Client: The target is a GNAT family acetyltransferase. What chemical problem does this site pose?

Consultant: It mixes exposed leucines and a proline with charged and polar groups, across strands, helices and loops. A binder has to cover the greasy patches without burying a polar group unpartnered.

Client: The target sequence is MVQTSVLIRPATSTDADDIILLWKECGLTRPWNDPDADLHRLLDFTQAHVLVAQEQEGRLDIAGSVVAQWDGHRGWISFLCVSDRHRHDGIGTLLIEQAERWLVNKGAPAIQLLIRNDNETVTGFYRKLGYGQVPSALWQKRYDGHTRQ

The starting minibinder is RPLYLRLYDVFVKVTKSKKLSNKEKIKILEELVALGEKLYKKTGDFEFADLAENARMMIKYFQQ

Folding the sequences together gives this model.
Amino acid sequence: MVQTSVLIRPATSTDADDIILLWKECGLTRPWNDPDADLHRLLDFTQAHVLVAQEQEGRLDIAGSVVAQWDGHRGWISFLCVSDRHRHDGIGTLLIEQAERWLVNKGAPAIQLLIRNDNETVTGFYRKLGYGQVPSALWQKRYDGHTRQ
Amino acid sequence: RPLYLRLYDVFVKVTKSKKLSNKEKIKILEELVALGEKLYKKTGDFEFADLAENARMMIKYFQQ
């Protein structure tokens, strides 16, 4: 197993272009959304924490990212992605663990996330990290004219 | 804006600078190590310990 040396740190605005490219690679962007505006709002939001995995070699590229948010009641994780080049190197686990530590320090009694129903790989990943399904459904009303997905 | 995030602004600007030599980057990173360790001892906030460790890792990178 080849281990990639990365460090995990908070993102800064200097990282923005690299993060947006990573989000596009991971399929996290939508044509009707503005990922640059979304990211900068998260970077400025005191109850959000954007984390990156930075390589320690070459051009010091961003190998992964995750967003943690504290809503005053629960912690939330979203936007987890890891570059194709770095998959299976344990970077996703490192990112989640740092996001969890930040949320626990905010006082989160539980940390939650959404997994698409047909994604068995992601389900298995989070189960290994101690997550379990709760009996709840996501209900959504849209105000931007796009269809529910 | 929390102090550790403001220190990370410095960390990223230094590590990605095209103007600074590796020697100059190492000097600033050594200051971030010392400051991170001091602030961790003072506050107990793990973000400062992480900053110090991340700065150490980048010092090794720039020494090569």
């Amino acid at each position: 197993m080849v281990q990639t040396s990365v460090l995990i740190r908070p993102a800064t605005s200097t990282d923005a272009d690299d993060i947006i490219l990573l989000w596009k690679e991971c399929g996290l962007t939508r044509p009707w959304n503005d990922p640059d505006a979304d990211l900068h709002r998260l970077l400025d939001f005191t109850q959000a924490h954007v984390l990156v995995a930075q390589e320690q070699e070459g051009r010091l590229d961003i190998a992964g990212s995750v967003v943690a948010q504290w809503d005053g009641h629960r912690g939330w994780i979203s936007f987890l992605c890891v570059s194709d080049r770095h998959r299976h190197d344990g970077i996703g686990t490192l990112l989640i663990e740092q996001a969890e530590r930040w949320l626990v320090n905010k006082g989160a009694p539980a940390i939650q996330l959404l997994i698409r129903n047909d994604n068995e790989t992601v389900t298995g990943f989070y189960r290994k990290l101690g997550y379990g399904q709760v009996p709840s459904a996501l209900w959504q009303k849209r105000y931007d004219g796009h269809t529910r997905q | 804006r929390p102090l550790y995030l403001r220190l990370y602004d410095v960390f990223v600007k230094v590590t990605k600078s095209k103007k600074l030599s590796n020697k100059e980057k190492i000097k600033i990173l050594e200051e971030l190590v010392a400051l991170g360790e001091k602030l961790y001892k003072k506050t107990g906030d793990f973000e400062f310990a992480d900053l110090a460790e991340n700065a150490r890792m980048m010092i090794k990178y720039f020494q090569q």

How do they meet?

Consultant: All structures and outcomes here are computed, not measured. The binder's first helix lies over target R9 and P10, while its third runs from target R101 and N105, past L7, to the loop carrying Q56 and E57. Each mutant is compared with the reference, the best design so far.

Client: Does the binder's Y8L substitution gain or lose affinity?

Consultant: It is predicted to lose affinity. Y8 rests against target R9 and P10; leucine keeps P10 but trades R9 for T12. Binder Y4, L5 and E47 also lose contacts, so the broad ring may help seat its neighbours.

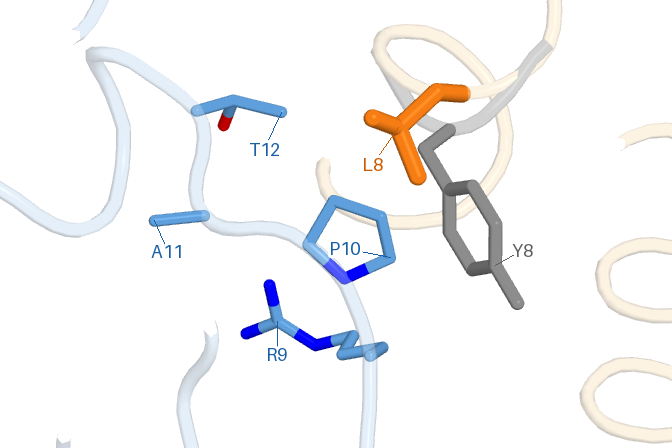
Y8L beside target R9, P10 and T12, with the old side chain gray, the new one orange and target residues blue. Here and below, any dashes link polar atoms that lie close in one sampled model; the text goes by what most predictions agree on, which may be fewer bonds.

Client: Is F46Y a gain or a loss?

Consultant: Seemingly a gain, as modelled. Phenylalanine meets target N105, and tyrosine reaches R101 as well. A hydroxyl-tipped ring plausibly suits these polar helix residues, though no new hydrogen bond appears. This mutant becomes the reference.

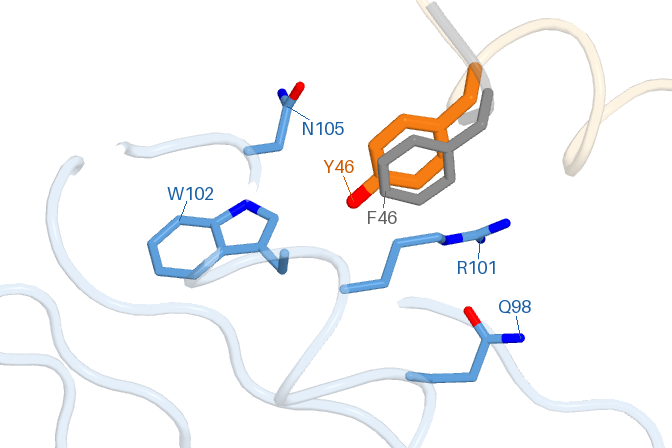
F46Y with target Q98, R101, W102 and N105.

Client: What's the verdict on T15V, M57I and Y61R together?

Consultant: Favorable: stronger predicted binding, and all three are carried forward. R61 gives up tyrosine's contact with target L60 and its hydrogen bond to the G58 backbone, but hydrogen-bonds to Q56 and forms a salt bridge with E57. I57 covers target L7 and Q56 as methionine does, and V15 only grazes Q54 and L60. The charge pair is an attractive explanation, but no substitution is isolated.

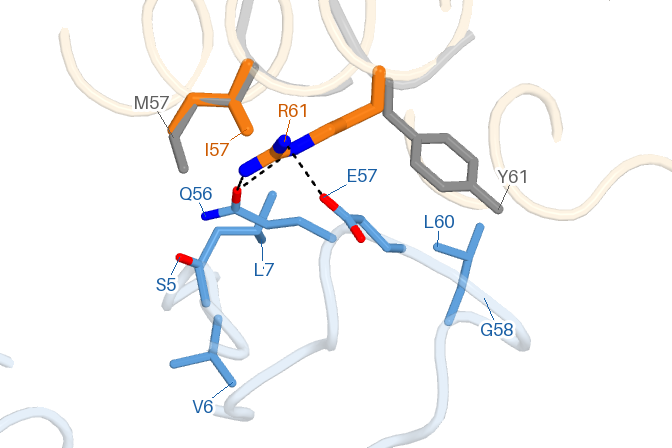
Y61R and M57I near target L7, Q56, E57 and L60.

Client: Which binds more tightly, the reference or a mutant with D9Q, E47H and I57N?

Consultant: The reference, by prediction. Q9 settles against target T12, but H47 loses the hydrogen bond to target H49, and polar N57 leaves target L7. Binder R61 also loses its salt bridge. Uncovering the leucine and disturbing the loop could both contribute.

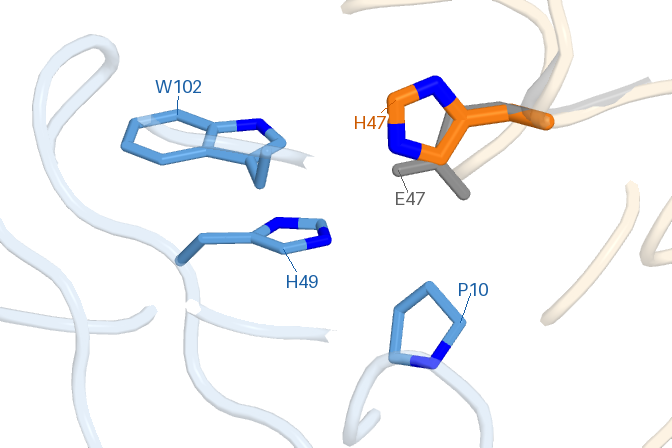
E47H with target P10, H49 and W102.

Client: Do Y8M, F11Q and R61N gain or lose affinity?

Consultant: They lose a great deal in the prediction. M8 still reaches target R9 and P10, but Q11 lets go of R9, and neutral N61 holds Q56 without pairing with E57. Hydrogen bonds from binder E47 and N54 disappear too, so the damage looks widespread.

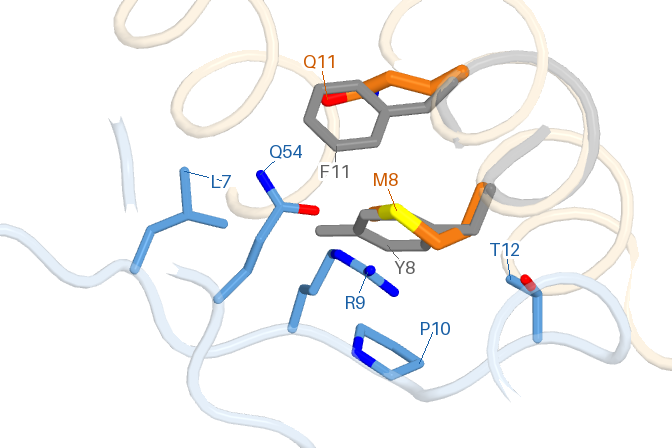
Y8M and F11Q near target L7, R9, P10 and T12.

Client: Is E47N alone a gain or a loss?

Consultant: Seemingly a wash in the model, so the reference stays. Glutamate hydrogen-bonds to target H49, while the shorter asparagine finds no lasting partner. That bond appears dispensable, perhaps because water serves an exposed histidine about as well.

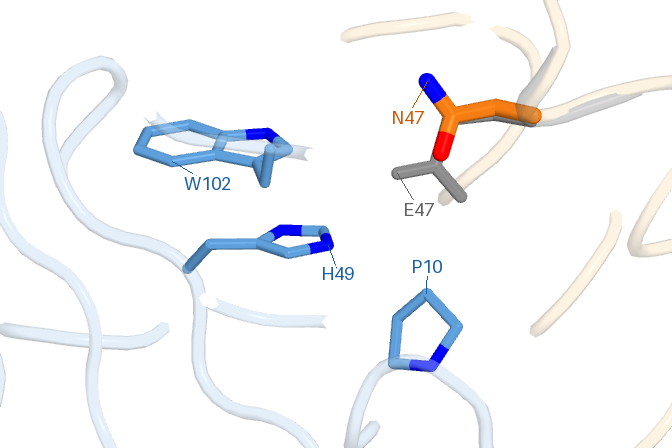
E47N with target P10, H49 and W102.

Client: What's the verdict on Y4R, E47S and R61A?

Consultant: Unfavorable: weaker predicted binding. R4 abandons tyrosine's contacts with target P10 and H49, S47 drops the H49 bond, and A61 merely brushes target Q56. Since E47N sheds the same bond harmlessly, suspicion falls more on positions 4 and 61.

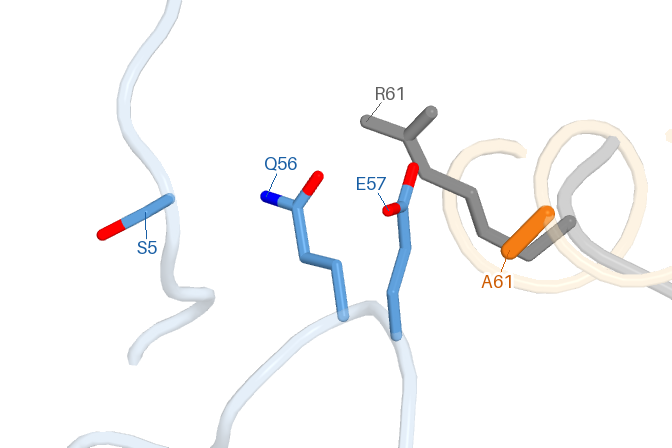
R61A with target S5, Q56 and E57.

Client: Which binds more tightly, the reference or V12A with K16L and R61E?

Consultant: Neither; the predictions look equivalent, and the reference is kept. A12 retains target T12 but loses R9 and T14. L16 gives up salt bridges to target D15 and D18, escapes repulsion from R9 and meets L60. E61 puts a like charge beside target E57. Meanwhile binder Y4 gains a hydrogen bond to target W102, and binder F62 reaches L60. Gains may offset losses, but those salt bridges seem not to be essential.

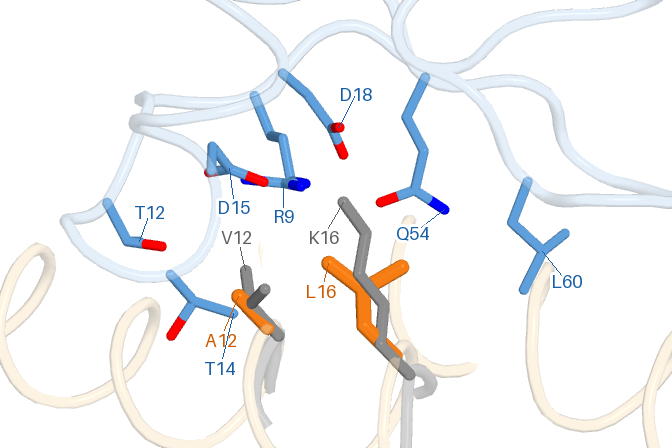
K16L and V12A near target R9, T12, T14, D15, D18 and L60.

Client: Do L5F, E47L and R61K gain or lose affinity?

Consultant: They are expected to lose it. F5 leaves target P10 for T12 and L43, and L47 leans on H49 without a hydrogen bond. K61 keeps the salt bridge to target E57 but not the bond to Q56. New contacts from binder R1 and D9 apparently fail to compensate, and the culprit is unclear.

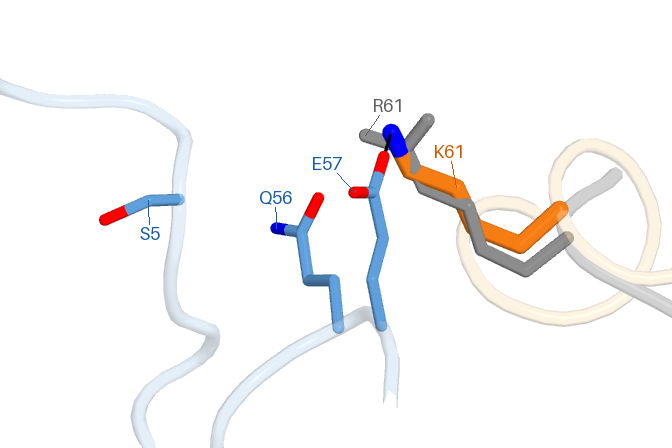
R61K with target S5, Q56 and E57.

Client: Are L5G, V12Y and M58K a gain or a loss?

Consultant: Seemingly a heavy loss; the prediction finds no reliable placement for the binder, so the new contacts are unknown. Glycine removes the side chain facing target P10 and can loosen a helix, tyrosine may crowd target R9, T12 and T14, and lysine brings charge where methionine covers L7 and L60.

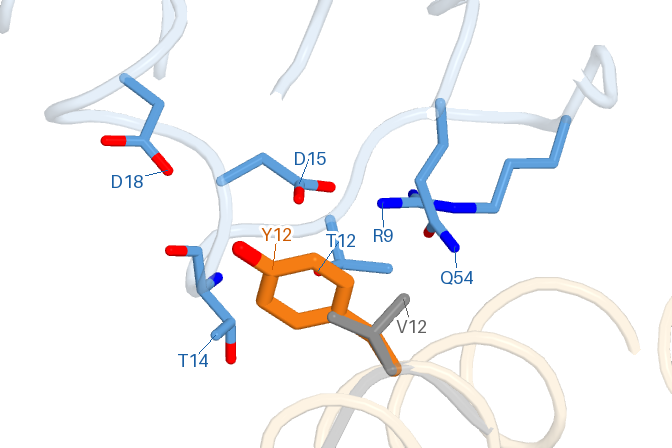
V12Y, laid onto the earlier design's pose, near target R9, T12 and T14.

Client: What's the verdict on V15I, K16D and E47S?

Consultant: Very unfavorable: much weaker predicted binding. I15 stays marginal, and S47 loses the bond to target H49. D16 hydrogen-bonds to target Q54 but forfeits the salt bridges to D15 and D18, while binder V12 slips off T14. Leucine at 16 is tolerated in another combination, so placing an acid near that acidic patch may matter more than losing lysine.

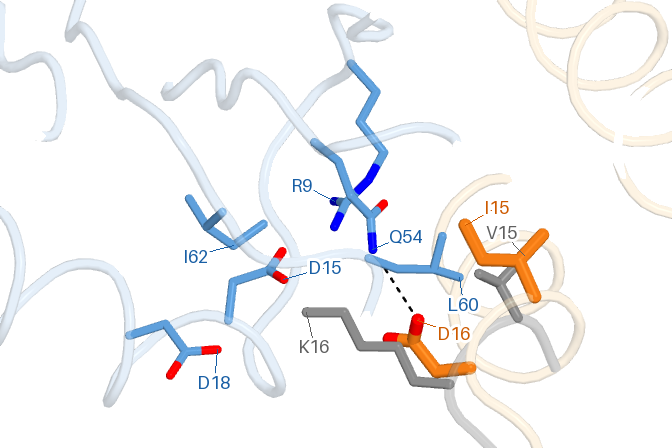
K16D and V15I near target R9, D15, D18, Q54 and L60.

Client: Which binds more tightly, F11V or the reference?

Consultant: The reference, by a wide predicted margin. Phenylalanine lies against target R9, whose long, flat-ended side chain suits an aromatic partner; valine makes no stable contact. Binder Y4, I57 and M58 each lose a contact, although R61 gains some. The ring probably helps position both helices, consistent with the poor mutant containing F11Q.

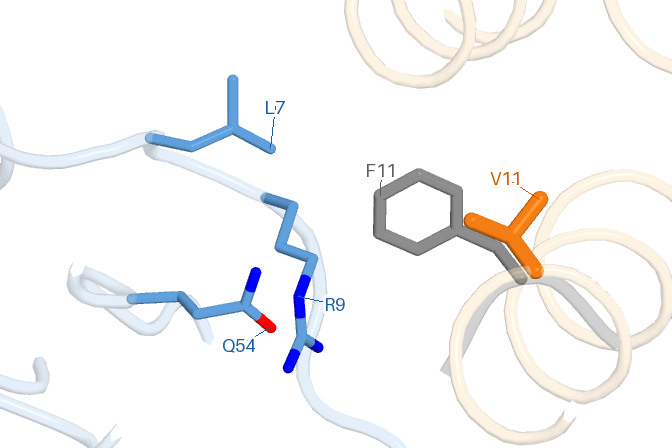
F11V with target L7, R9 and Q54.

Client: Do Y4H, Y8R and I57K gain or lose affinity?

Consultant: They lose sharply in the prediction, with no trustworthy bound arrangement. The tyrosines over target P10 are gone, and positive charges replace residues facing target R9 and L7. Repulsion and lost nonpolar cover are plausible causes, but there are no dependable new contacts to check.

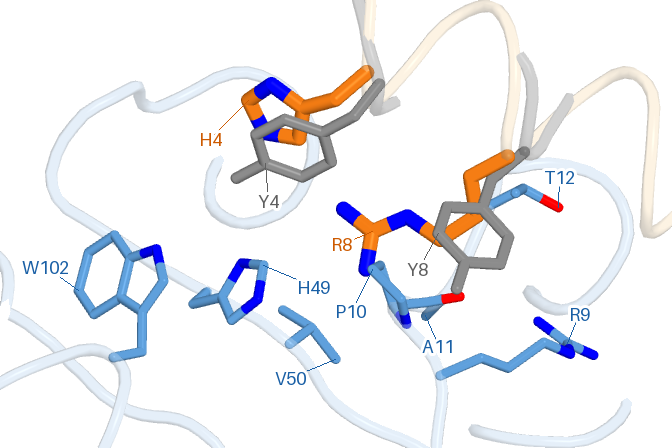
Y8R and Y4H, laid onto the earlier design's pose, near target R9, P10 and H49.

Client: Is Y8H alone a gain or a loss?

Consultant: Seemingly a large loss, as computed. Histidine keeps target P10 but not R9, and binder Y4 comes off P10, although D9 picks up target T12. A smaller, more polar ring apparently cannot stand in for tyrosine.

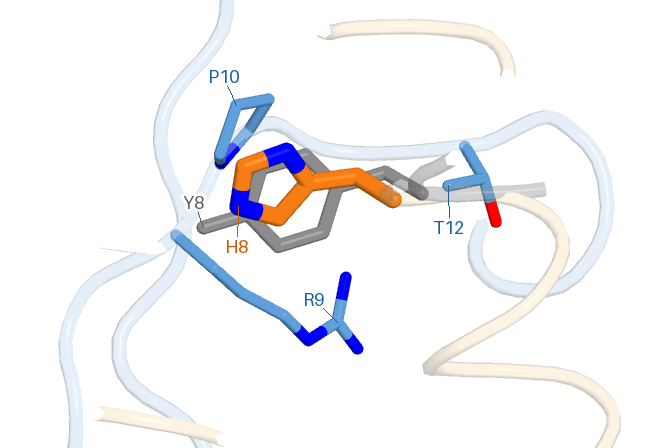
Y8H with target R9, P10 and T12.

Client: What's the verdict on D9N, Y46A and D50Y?

Consultant: Strongly unfavorable for predicted binding, with no convincing docked structure. D9 hardly meets the target, but alanine removes the ring against target R101 and N105, and tyrosine cannot form D50's salt bridge to R101. Losing both holds on that helix may explain it, though the effects cannot be separated.

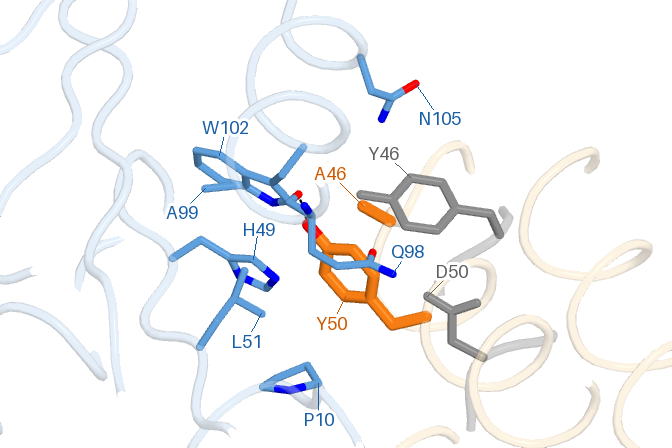
D50Y and Y46A near target H49, Q98, W102 and N105.

Client: Which binds more tightly, the reference or K13Y with N54Y and I57S?

Consultant: The reference is predicted to be far tighter. Y13 loses lysine's faint touch on target T14. Y54 keeps the contact with target L7 and the hydrogen bond to the I8 backbone, and spreads onto I8 and R9. S57 hydrogen-bonds to target Q56 but leaves L7, and binder R61 shifts its bond to the Q56 backbone. Extra bulk at 54 or an exposed L7 may be responsible.

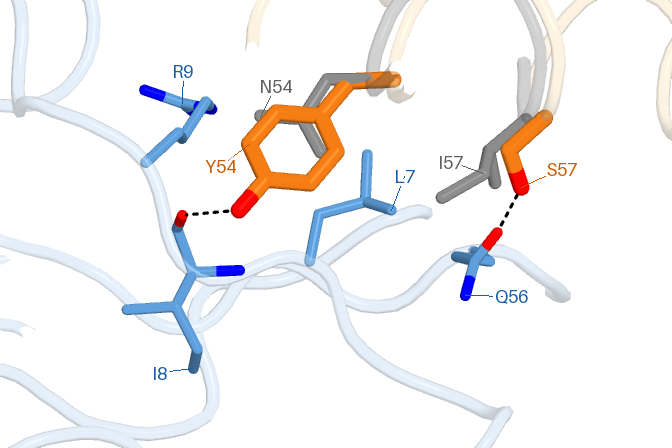
N54Y and I57S with target L7, I8, R9 and Q56.

Client: Does N54M alone gain or lose affinity?

Consultant: It loses heavily in the prediction. Methionine touches target L7, I8 and R9 but cannot make asparagine's hydrogen bond to the I8 backbone, and binder I57 leaves target Q56. The tyrosine mutant keeps such a bond and also fares badly, so this spot probably needs compactness as well as polarity.

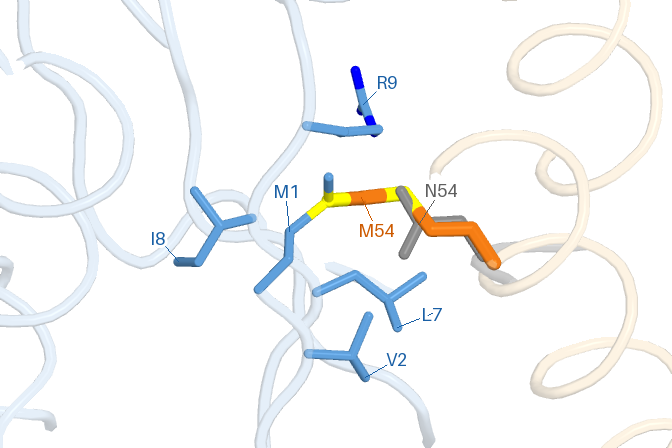
N54M with target L7, I8 and R9.

Client: Is Y8S a gain or a loss?

Consultant: Seemingly a loss, as modelled. Serine stays by target P10 but cannot reach R9, and binder D9's new contact with target T12 appears not to make up for it. Leucine and histidine also lose R9, suggesting a shared cause, though the contacts do not explain why histidine fares worst of the three.

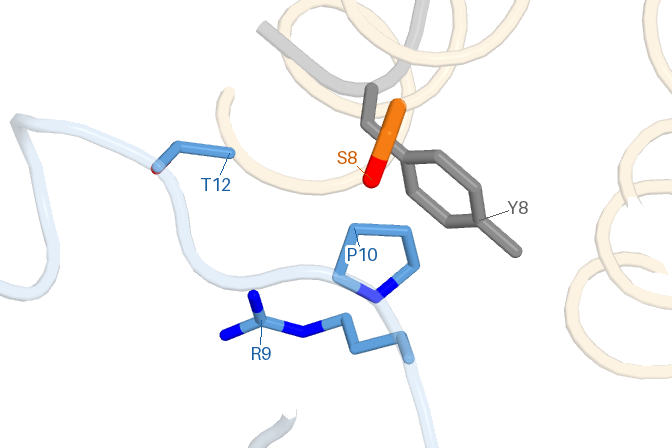
Y8S with target R9, P10 and T12.

Client: Which design is best overall?

Consultant: The one carrying T15V, F46Y, M57I and Y61R. It is predicted to bind far better than the start, with a confidently modelled interface.

Its sequence is RPLYLRLYDVFVKVVKSKKLSNKEKIKILEELVALGEKLYKKTGDYEFADLAENARIMIKRFQQ

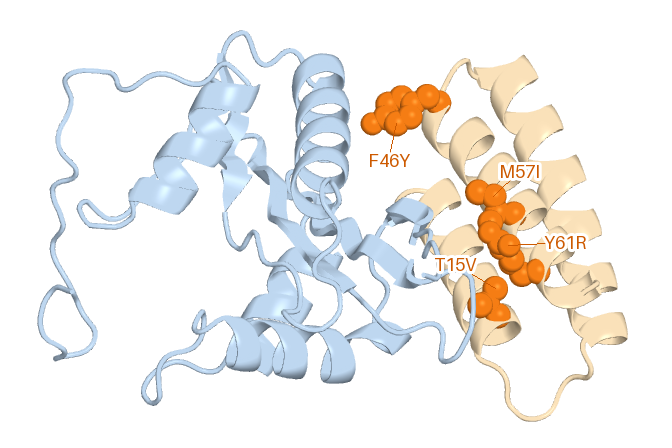
The final complex, with the target pale blue, the binder pale orange and side chains that differ from the start as orange spheres.

Client: What does this target want from a binder?

Consultant: The predictions favor large aromatics over target R9 and P10, namely binder Y8 and F11, and a compact polar N54 bonded to the backbone of target I8. Single substitutions support each of these, and also favor tyrosine over phenylalanine at 46, beside target R101 and N105.

With less certainty, since the evidence comes from combinations, they favor Y4 and L5 against target P10, nonpolar I57 and M58 over target L7, and D50 paired with target R101. Arginine suits position 61 beside target Q56 and E57, although one combination tolerates glutamate there. Binder E47's hydrogen bond looks optional.

They argue against shrinking the rings at 8 and 11 or enlarging 54, and more tentatively against polar side chains at 57 and 58 or an acid at 16, near target D15 and D18.